The target is a small DUF2795 domain-containing protein from the Terrabacteria group. Its binding site spreads over two helices and the loops beside them, and the binder is a nanobody.

Target sequence: MAGTDASRPDPPTRGPTVAINPIELQKHLSGLDYPASKDAIVKKAEESGADSDTLDALQGIADKEYDAPTAINAAVSDAS

Starting nanobody: QVQLQESGGGLVQAGGSLRLSCAASRSIEGNYMMNWYRQPPGMQRELVATIFSDGDISYADSVKGRFTISRDRARNTVYLQMNSLKPEDTGVYYCNALVFDRGFFDADDYWGQGTQVTVSS

Modelled complex:
Amino acid sequence: MAGTDASRPDPPTRGPTVAINPIELQKHLSGLDYPASKDAIVKKAEESGADSDTLDALQGIADKEYDAPTAINAAVSDAS
Amino acid sequence: QVQLQESGGGLVQAGGSLRLSCAASRSIEGNYMMNWYRQPPGMQRELVATIFSDGDISYADSVKGRFTISRDRARNTVYLQMNSLKPEDTGVYYCNALVFDRGFFDADDYWGQGTQVTVSS
């Protein structure tokens, strides 16, 4: 949505306004070998049929190698 | 707070089998993942198998068809049955639990101390 009303920035919040379930996100990454690159993570999620909100969240993570599932969830939280 | 204790590691010939156990100090409720990792000598820790709170299961490609993860809810224990073991499976195997808060990606992260698996040719 074009943001024509930016009278103040939203305050920082714990938890996304997008209802991404961390367990469901991890299920889309089932079978992923770790360590995994960002590209491998996004590709696995695409192949498993993750919705656009999940894919957008994953595409926003830092472009680095991830060594555990918890690192991916932390990266999604950090990017939001 | 959850404490995890692995057991069942040891020395085994290639082609052999081992069953690892991961006992939790109490039942884990809600949304969680129970993971088995392994750390080969001189290498990074890698995910091997996962069982989700709803019973779904996932494996690394390198162990599919050889390893089976299972859960005994009454004993608060997760198992890793390892068949057709190869020297490449050698490493320290760690049990891990990720327990999630509803609506957030933050997780409580619990690790066991590890159990050594050595597969000789």

Numbering runs sequentially along each chain, with no antibody scheme. Every structure and every change in binding here is computed, not measured.

At the start, the binder's N31, M33, F52 and F100 rest on the target helix running from P22 to K27, and its D54 and D56 form salt bridges with target K27. Binder Y37 and L98 meet target P69 and T70 on the other helix, while binder F105 lies between the helices. Each candidate adds swaps to the reference, the best binder so far. Swaps arrive together, so no outcome can be pinned on just one.

Is M33R with D54L and L98I a predicted gain of affinity?

Prediction: No, affinity drops. In the reference, M33 in CDR1 touches target Q26, D54 in CDR2 pairs with target K27, and L98 in CDR3 meets target T70. The candidate has no reliable pose, but leucine cannot form that salt bridge, and arginine may be unwelcome near the lysine.

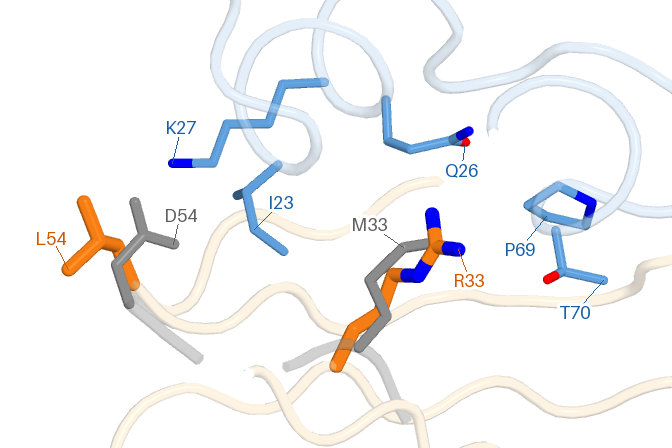
M33R and D54L overlaid on the reference pose near target Q26 and K27, with old side chains gray, new ones orange and target residues blue. Here and below, any dashes link polar atoms that lie close in one sampled model; the text follows the consensus of the predictions, so the two can differ.

If the binder carried Y32P, Y59K and F105L, would its modelled binding get stronger?

Prediction: No, it would weaken. Y32 only grazes target I23 and Y59 has no steady partner, whereas F105 nestles among target I20, P22, L25, N73, V76 and S77. Leucine is smaller but still hydrophobic, and proline could distort CDR1. With the pose uncertain, the cause stays open.

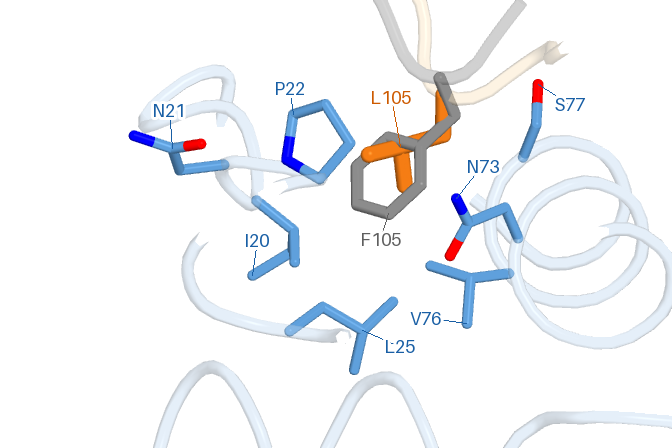
F105L among target I20, P22, L25 and V76.

Do F52D, F100I and F105L raise, lower or preserve predicted binding?

Prediction: They lower it. Aromatic rings disappear from CDR2 and CDR3 together: F52 covers target I23 and K27, and F100 covers target P22 and I23. No dependable placement emerges, and aspartate in particular seems a poor cover for isoleucine.

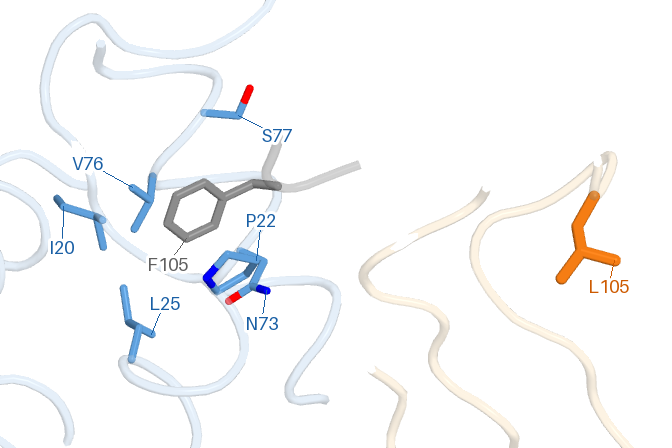
F105L overlaid on the reference pose beside target P22, V76 and S77.

How does a candidate with Y32L, F52Y and D54Y compare with the reference?

Prediction: It probably underperforms. The model cannot place it with confidence. F52Y adds only a hydroxyl over target I23 and K27, but D54Y trades a charge partner of that lysine for a bulky ring, a plausible cost.

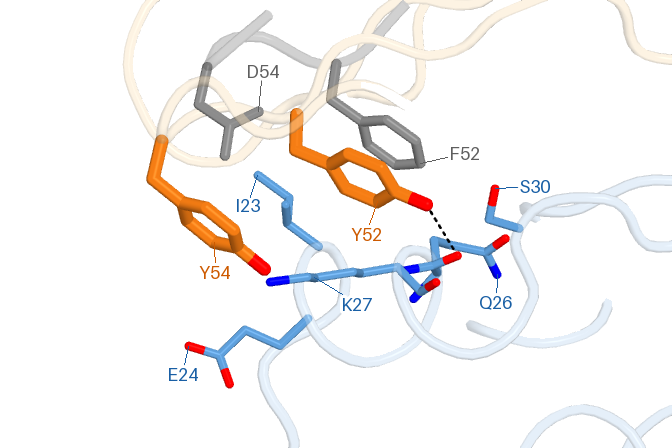
F52Y and D54Y beside target I23, E24 and K27.

What do Y32W, D54L and F105L do to the computed strength of the complex?

Prediction: They weaken it. Tryptophan adds bulk at the rim near target I23, position 105 shrinks, and D54 again gives up its bridge to target K27. The pose is unresolved, though the missing charge is a recurring suspect.

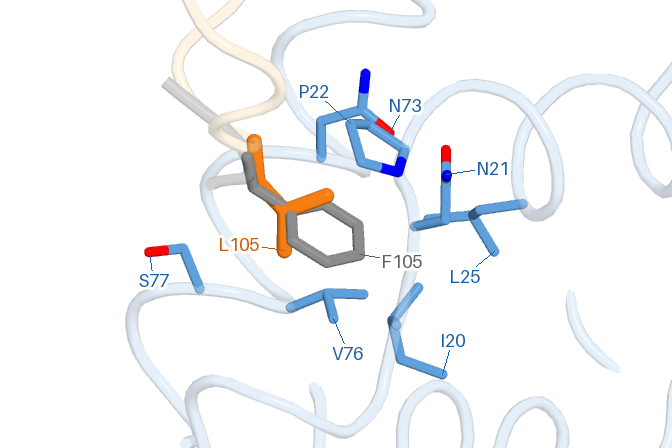
F105L near target I20, P22, N73 and V76.

Are M33E, Y59H and F104Q expected to gain affinity?

Prediction: No, they reduce it. Y59 and F104 have little contact to lose, F104 merely brushing target P22. Glutamate puts a charge where methionine lies against target Q26, which may be costly, although no trustworthy pose confirms it.

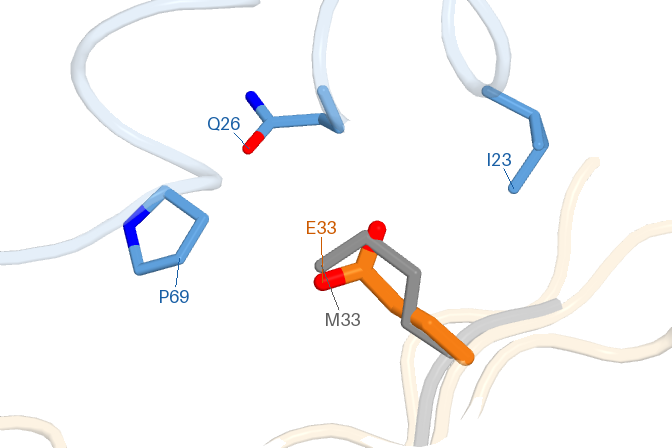
M33E overlaid on the reference pose near target I23, Q26 and P69.

With F52E, G103I and F105N, would predicted binding get stronger?

Prediction: No, it would weaken instead. Polar groups replace the rings that cover target I23 and target I20, P22 and V76, while isoleucine restricts a flexible CDR3 position with no steady contact. The binder finds no clear placement, plausibly for lack of hydrophobic packing.

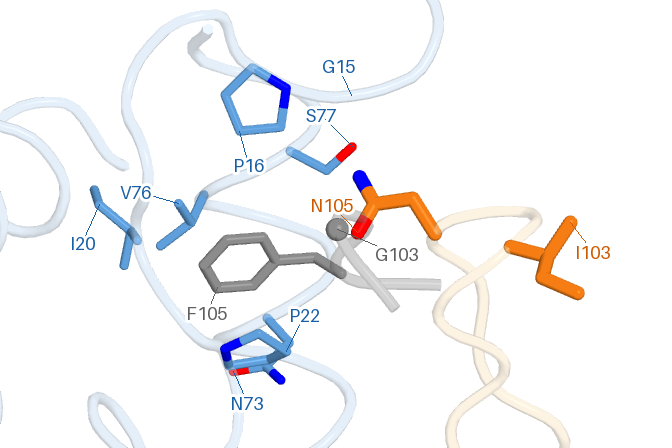
F105N and G103I overlaid on the reference pose near target I20, P22 and V76.

Is modelled binding raised, lowered or preserved by M33Y, F52D and S58Q?

Prediction: Lowered. S58 hardly reaches target S30, so suspicion falls more on the others, even without a firm pose. Tyrosine may crowd target Q26, and aspartate, though opposite in charge to target K27, cannot supply phenylalanine's flat nonpolar face.

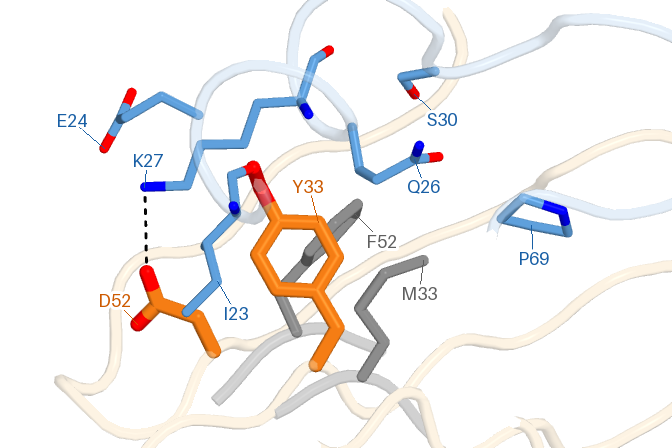
M33Y and F52D facing target I23, Q26 and K27.

How do M33V, G103S and D106P fare against the reference?

Prediction: They probably fall short. Valine may be too short to reach target Q26 as methionine does. G103 and D106 have no steady contacts, but both swaps limit the shapes CDR3 can take. The placement is too doubtful to separate these ideas.

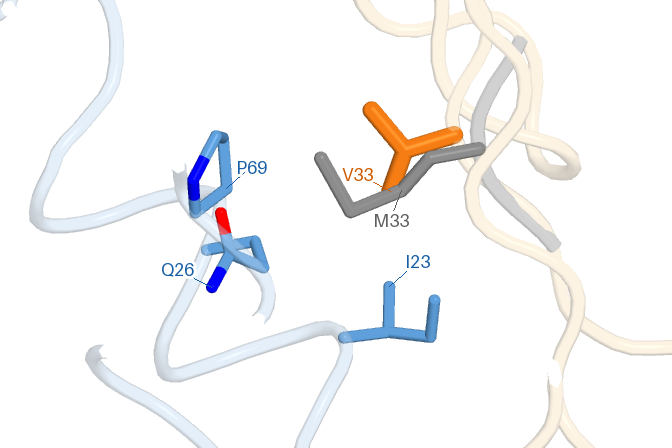
M33V near target I23, Q26 and P69.

What happens to the complex's predicted strength with Y32R, F52Y and D56L?

Prediction: It falls. D56 both leans on target K27 and pairs with its charge, and leucine could do only the first. Arginine also brings positive charge near this helix. No convincing pose results, and the starting binder is still the reference.

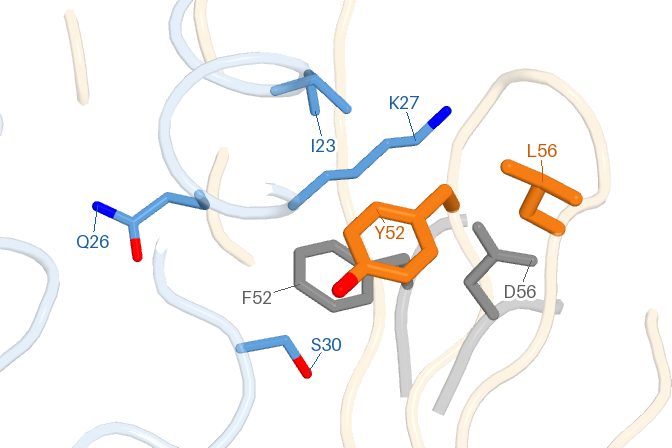
F52Y and D56L around target I23, Q26 and K27.

Do G103W, F104N and D109E amount to a computed gain of affinity?

Prediction: Yes, affinity improves. All lie in CDR3. W103 reaches target I20 and N21, where glycine offered nothing, and the longer E109 settles against target T70, which aspartate only skimmed. N104 brushes target P22 much as phenylalanine did, and framework D61 now touches target D33. The added contact may explain the gain, and this candidate becomes the reference.

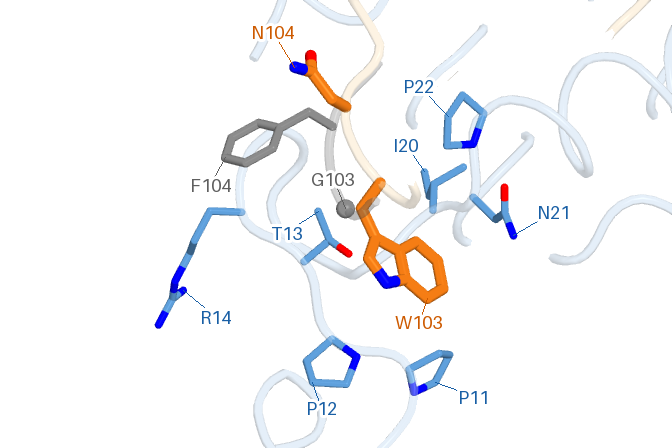
G103W and F104N near target I20, N21 and P22.

If the binder carried S58R, F105L and D106Y, would it be expected to bind more tightly?

Prediction: Yes, much more tightly. D106 scarcely met target S77, but Y106 lies along target A74, S77 and D78 and hydrogen bonds to D78. Tyrosine plausibly suits this spot by offering a broad face and a donor, where aspartate would repel the target's acid. L105 leaves target L25, keeps I20, P22, N73 and V76, and adds V18 and S77, with a backbone hydrogen bond to the latter. R58 touches target S30, as serine did.

The pose shifts: binder M33 and L47 leave target P69, L47 also leaves target Y34, and binder D54 nears the like-charged target E24. F105L appeared in earlier losing candidates, so its company seems to matter. These swaps join the reference.

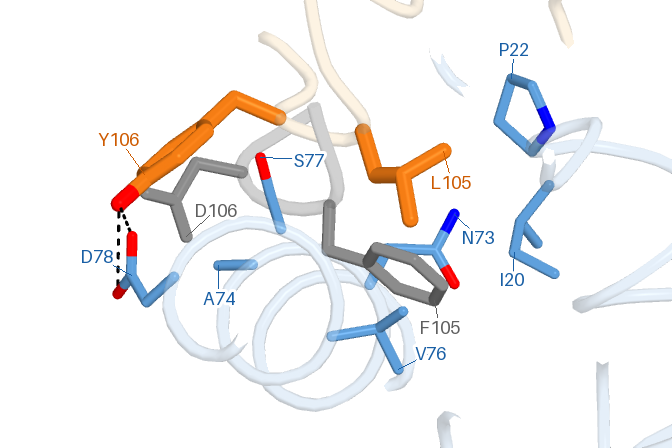
F105L and D106Y near target V76, S77 and D78, with the old binder overlaid on the new pose.

Do F52Y, N104F and L105V raise, lower or preserve computed binding?

Prediction: They lower it sharply. F52 now spans target I23, Q26 and K27, and may lack room for a hydroxyl. Valine may not reach leucine's partners around target P22 and V76, while N104 had only glancing contacts. These are guesses, since the pose becomes unreliable.

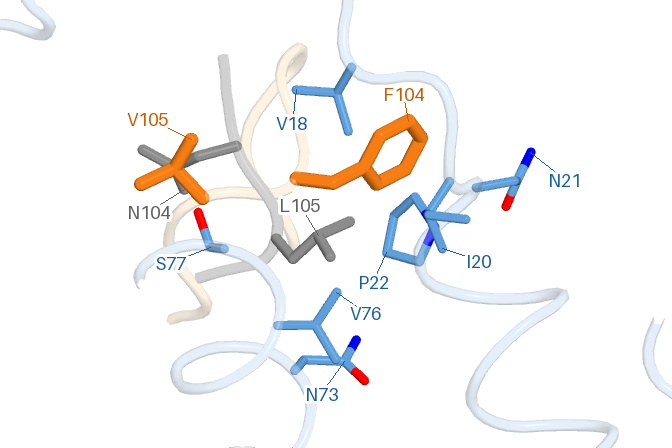
L105V and N104F overlaid on the reference pose near target V18, P22 and V76.

How does a candidate with Y32F, F100R and L105M measure up to the reference?

Prediction: It probably does far worse. Y32F and L105M are mild chemically, but F100R puts a charge where a ring covers target P22, I23 and N73. That largely nonpolar patch likely suits arginine poorly, though the model settles on no pose.

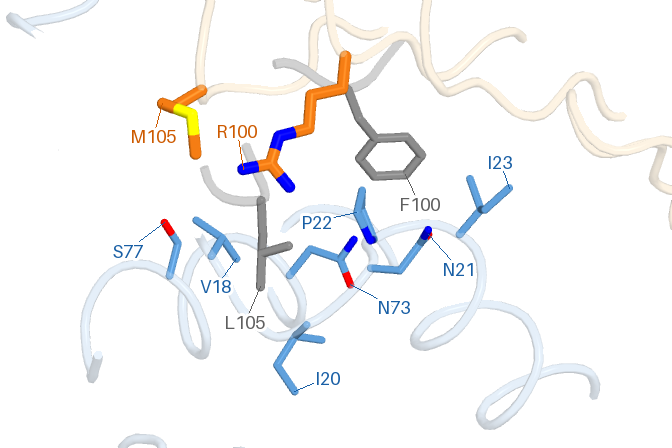
L105M and F100R overlaid on the reference pose near target P22, I23 and N73.

What do D54E, Y106W and D108E do to the modelled strength of the complex?

Prediction: They weaken it greatly, leaving the placement in doubt. Each keeps its chemical class but grows. Tryptophan lacks the hydroxyl that tyrosine can offer target D78, and a longer acid at 54 may sit badly between target K27 and E24. D108 has no steady partner.

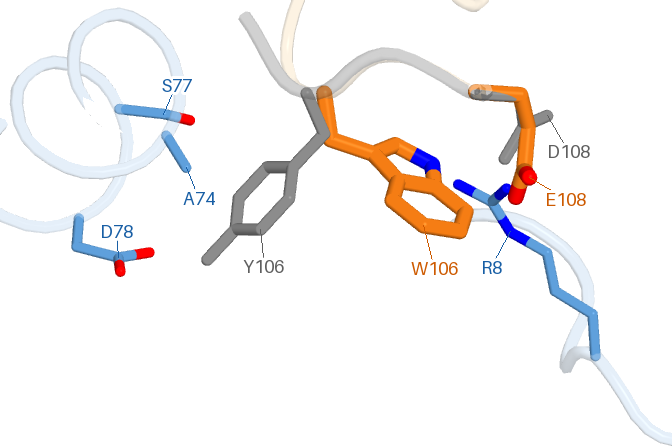
Y106W and D108E overlaid on the reference pose near target A74, S77 and D78.

Is Y32R with F52L and D101Y a predicted gain of affinity?

Prediction: No, affinity drops steeply. Y32 and D101 contribute little direct contact, while leucine offers less surface than F52 to target I23, Q26 and K27. Hydrophobicity alone may not suffice there, but an uncertain pose leaves this unproven.

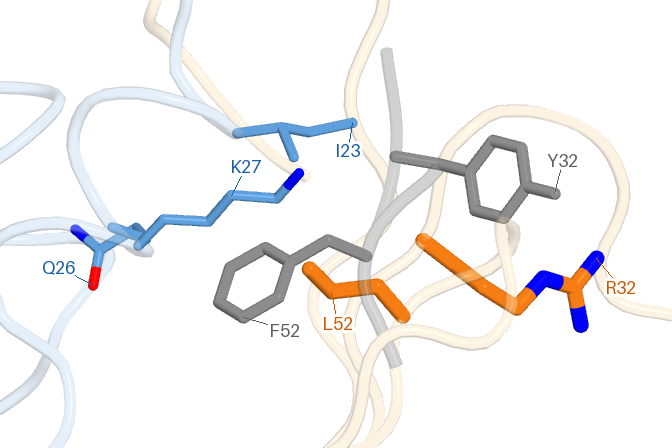
F52L and Y32R beside target I23, Q26 and K27.

Would L98Q, W103V and L105Y make modelled binding stronger?

Prediction: No, it would be much weaker. In the reference, L98 touches target T70 and W103 now rests on target P11. Tyrosine brings a polar tip into leucine's mostly nonpolar niche by target I20, P22 and V76, a possible mismatch. No credible pose is found.

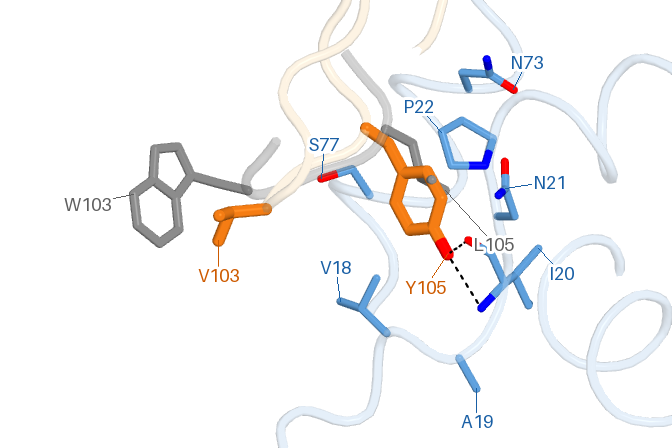
L105Y and W103V near target V18, I20 and P22.

Do I57T, L98A and W103G raise, lower or preserve expected binding?

Prediction: They raise it. Position 57 in CDR2 stays out of steady contact, A98 only skims target T70, and glycine gives up target P11. Yet the pose shifts so that binder A107 and E109 press on target T70, with E109 hydrogen bonding to it. L105 loses its backbone bond to target S77, and Y106 loses its packing on target D78 but keeps the hydrogen bond. Smaller side chains may let CDR3 reseat, and the tryptophan proves dispensable here. This is the new reference.

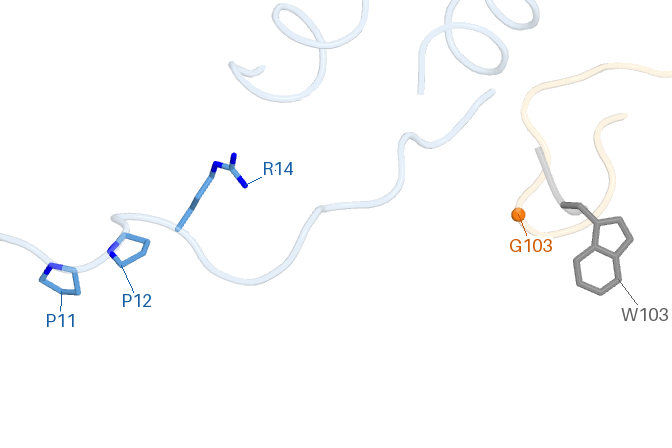
W103G near target P11, P12 and R14.

How do F52Y, F100Y and Y106T perform against the reference?

Prediction: Probably far worse. Hydroxyls appear on both rings covering target I23, where burying them could be costly. Threonine is likely too short to lie along target A74 and S77 and still reach D78. The candidate has no secure pose.

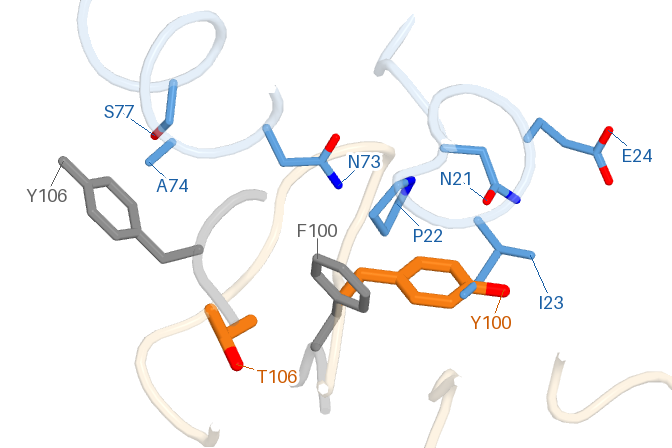
F100Y and Y106T overlaid on the reference pose near target P22, I23, A74 and S77.

The best design overall carries I57T, S58R, L98A, F104N, F105L, D106Y and D109E, with glycine restored at 103. It is predicted to bind far better than the start, and its interface is modelled with confidence.

Final nanobody: QVQLQESGGGLVQAGGSLRLSCAASRSIEGNYMMNWYRQPPGMQRELVATIFSDGDTRYADSVKGRFTISRDRARNTVYLQMNSLKPEDTGVYYCNAAVFDRGNLYADEYWGQGTQVTVSS

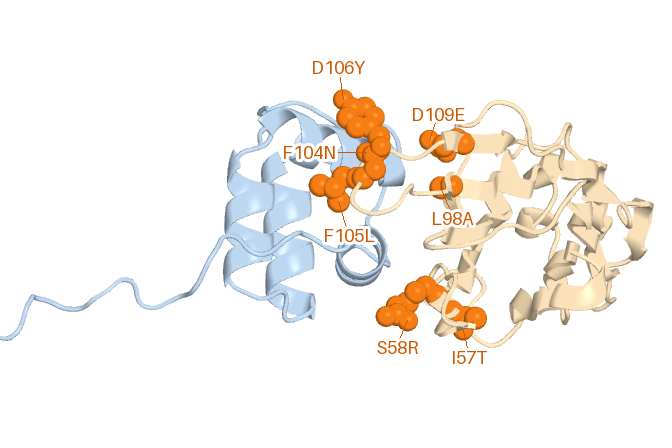
The final complex, with the target pale blue, the binder pale orange and side chains that differ from the start as orange spheres.

On the target's first helix, the predictions favor phenylalanines at binder 52 and 100 over target P22, I23, Q26 and K27, methionine at binder 33 against target Q26, and aspartates at binder 54 and 56 paired with target K27. Binder N31 adds contact with target I23, and binder R58 with target K27 and S30. Toward the other helix, they favor leucine at binder 105 against target I20, P22, V76 and S77, alongside tyrosine at 106 bonding to target D78. Glutamate at binder 109, together with a small residue at 98, suits target T70.

The predictions argue against charges or hydroxyls at binder 52 and 100, removing the acids around target K27, and resizing or adding polarity to 105 and replacing Y106 once that pair is in place. Every candidate that alters binder Y32 also loses, despite its faint contact. Since no swap is tested alone, these preferences are inferences from combinations.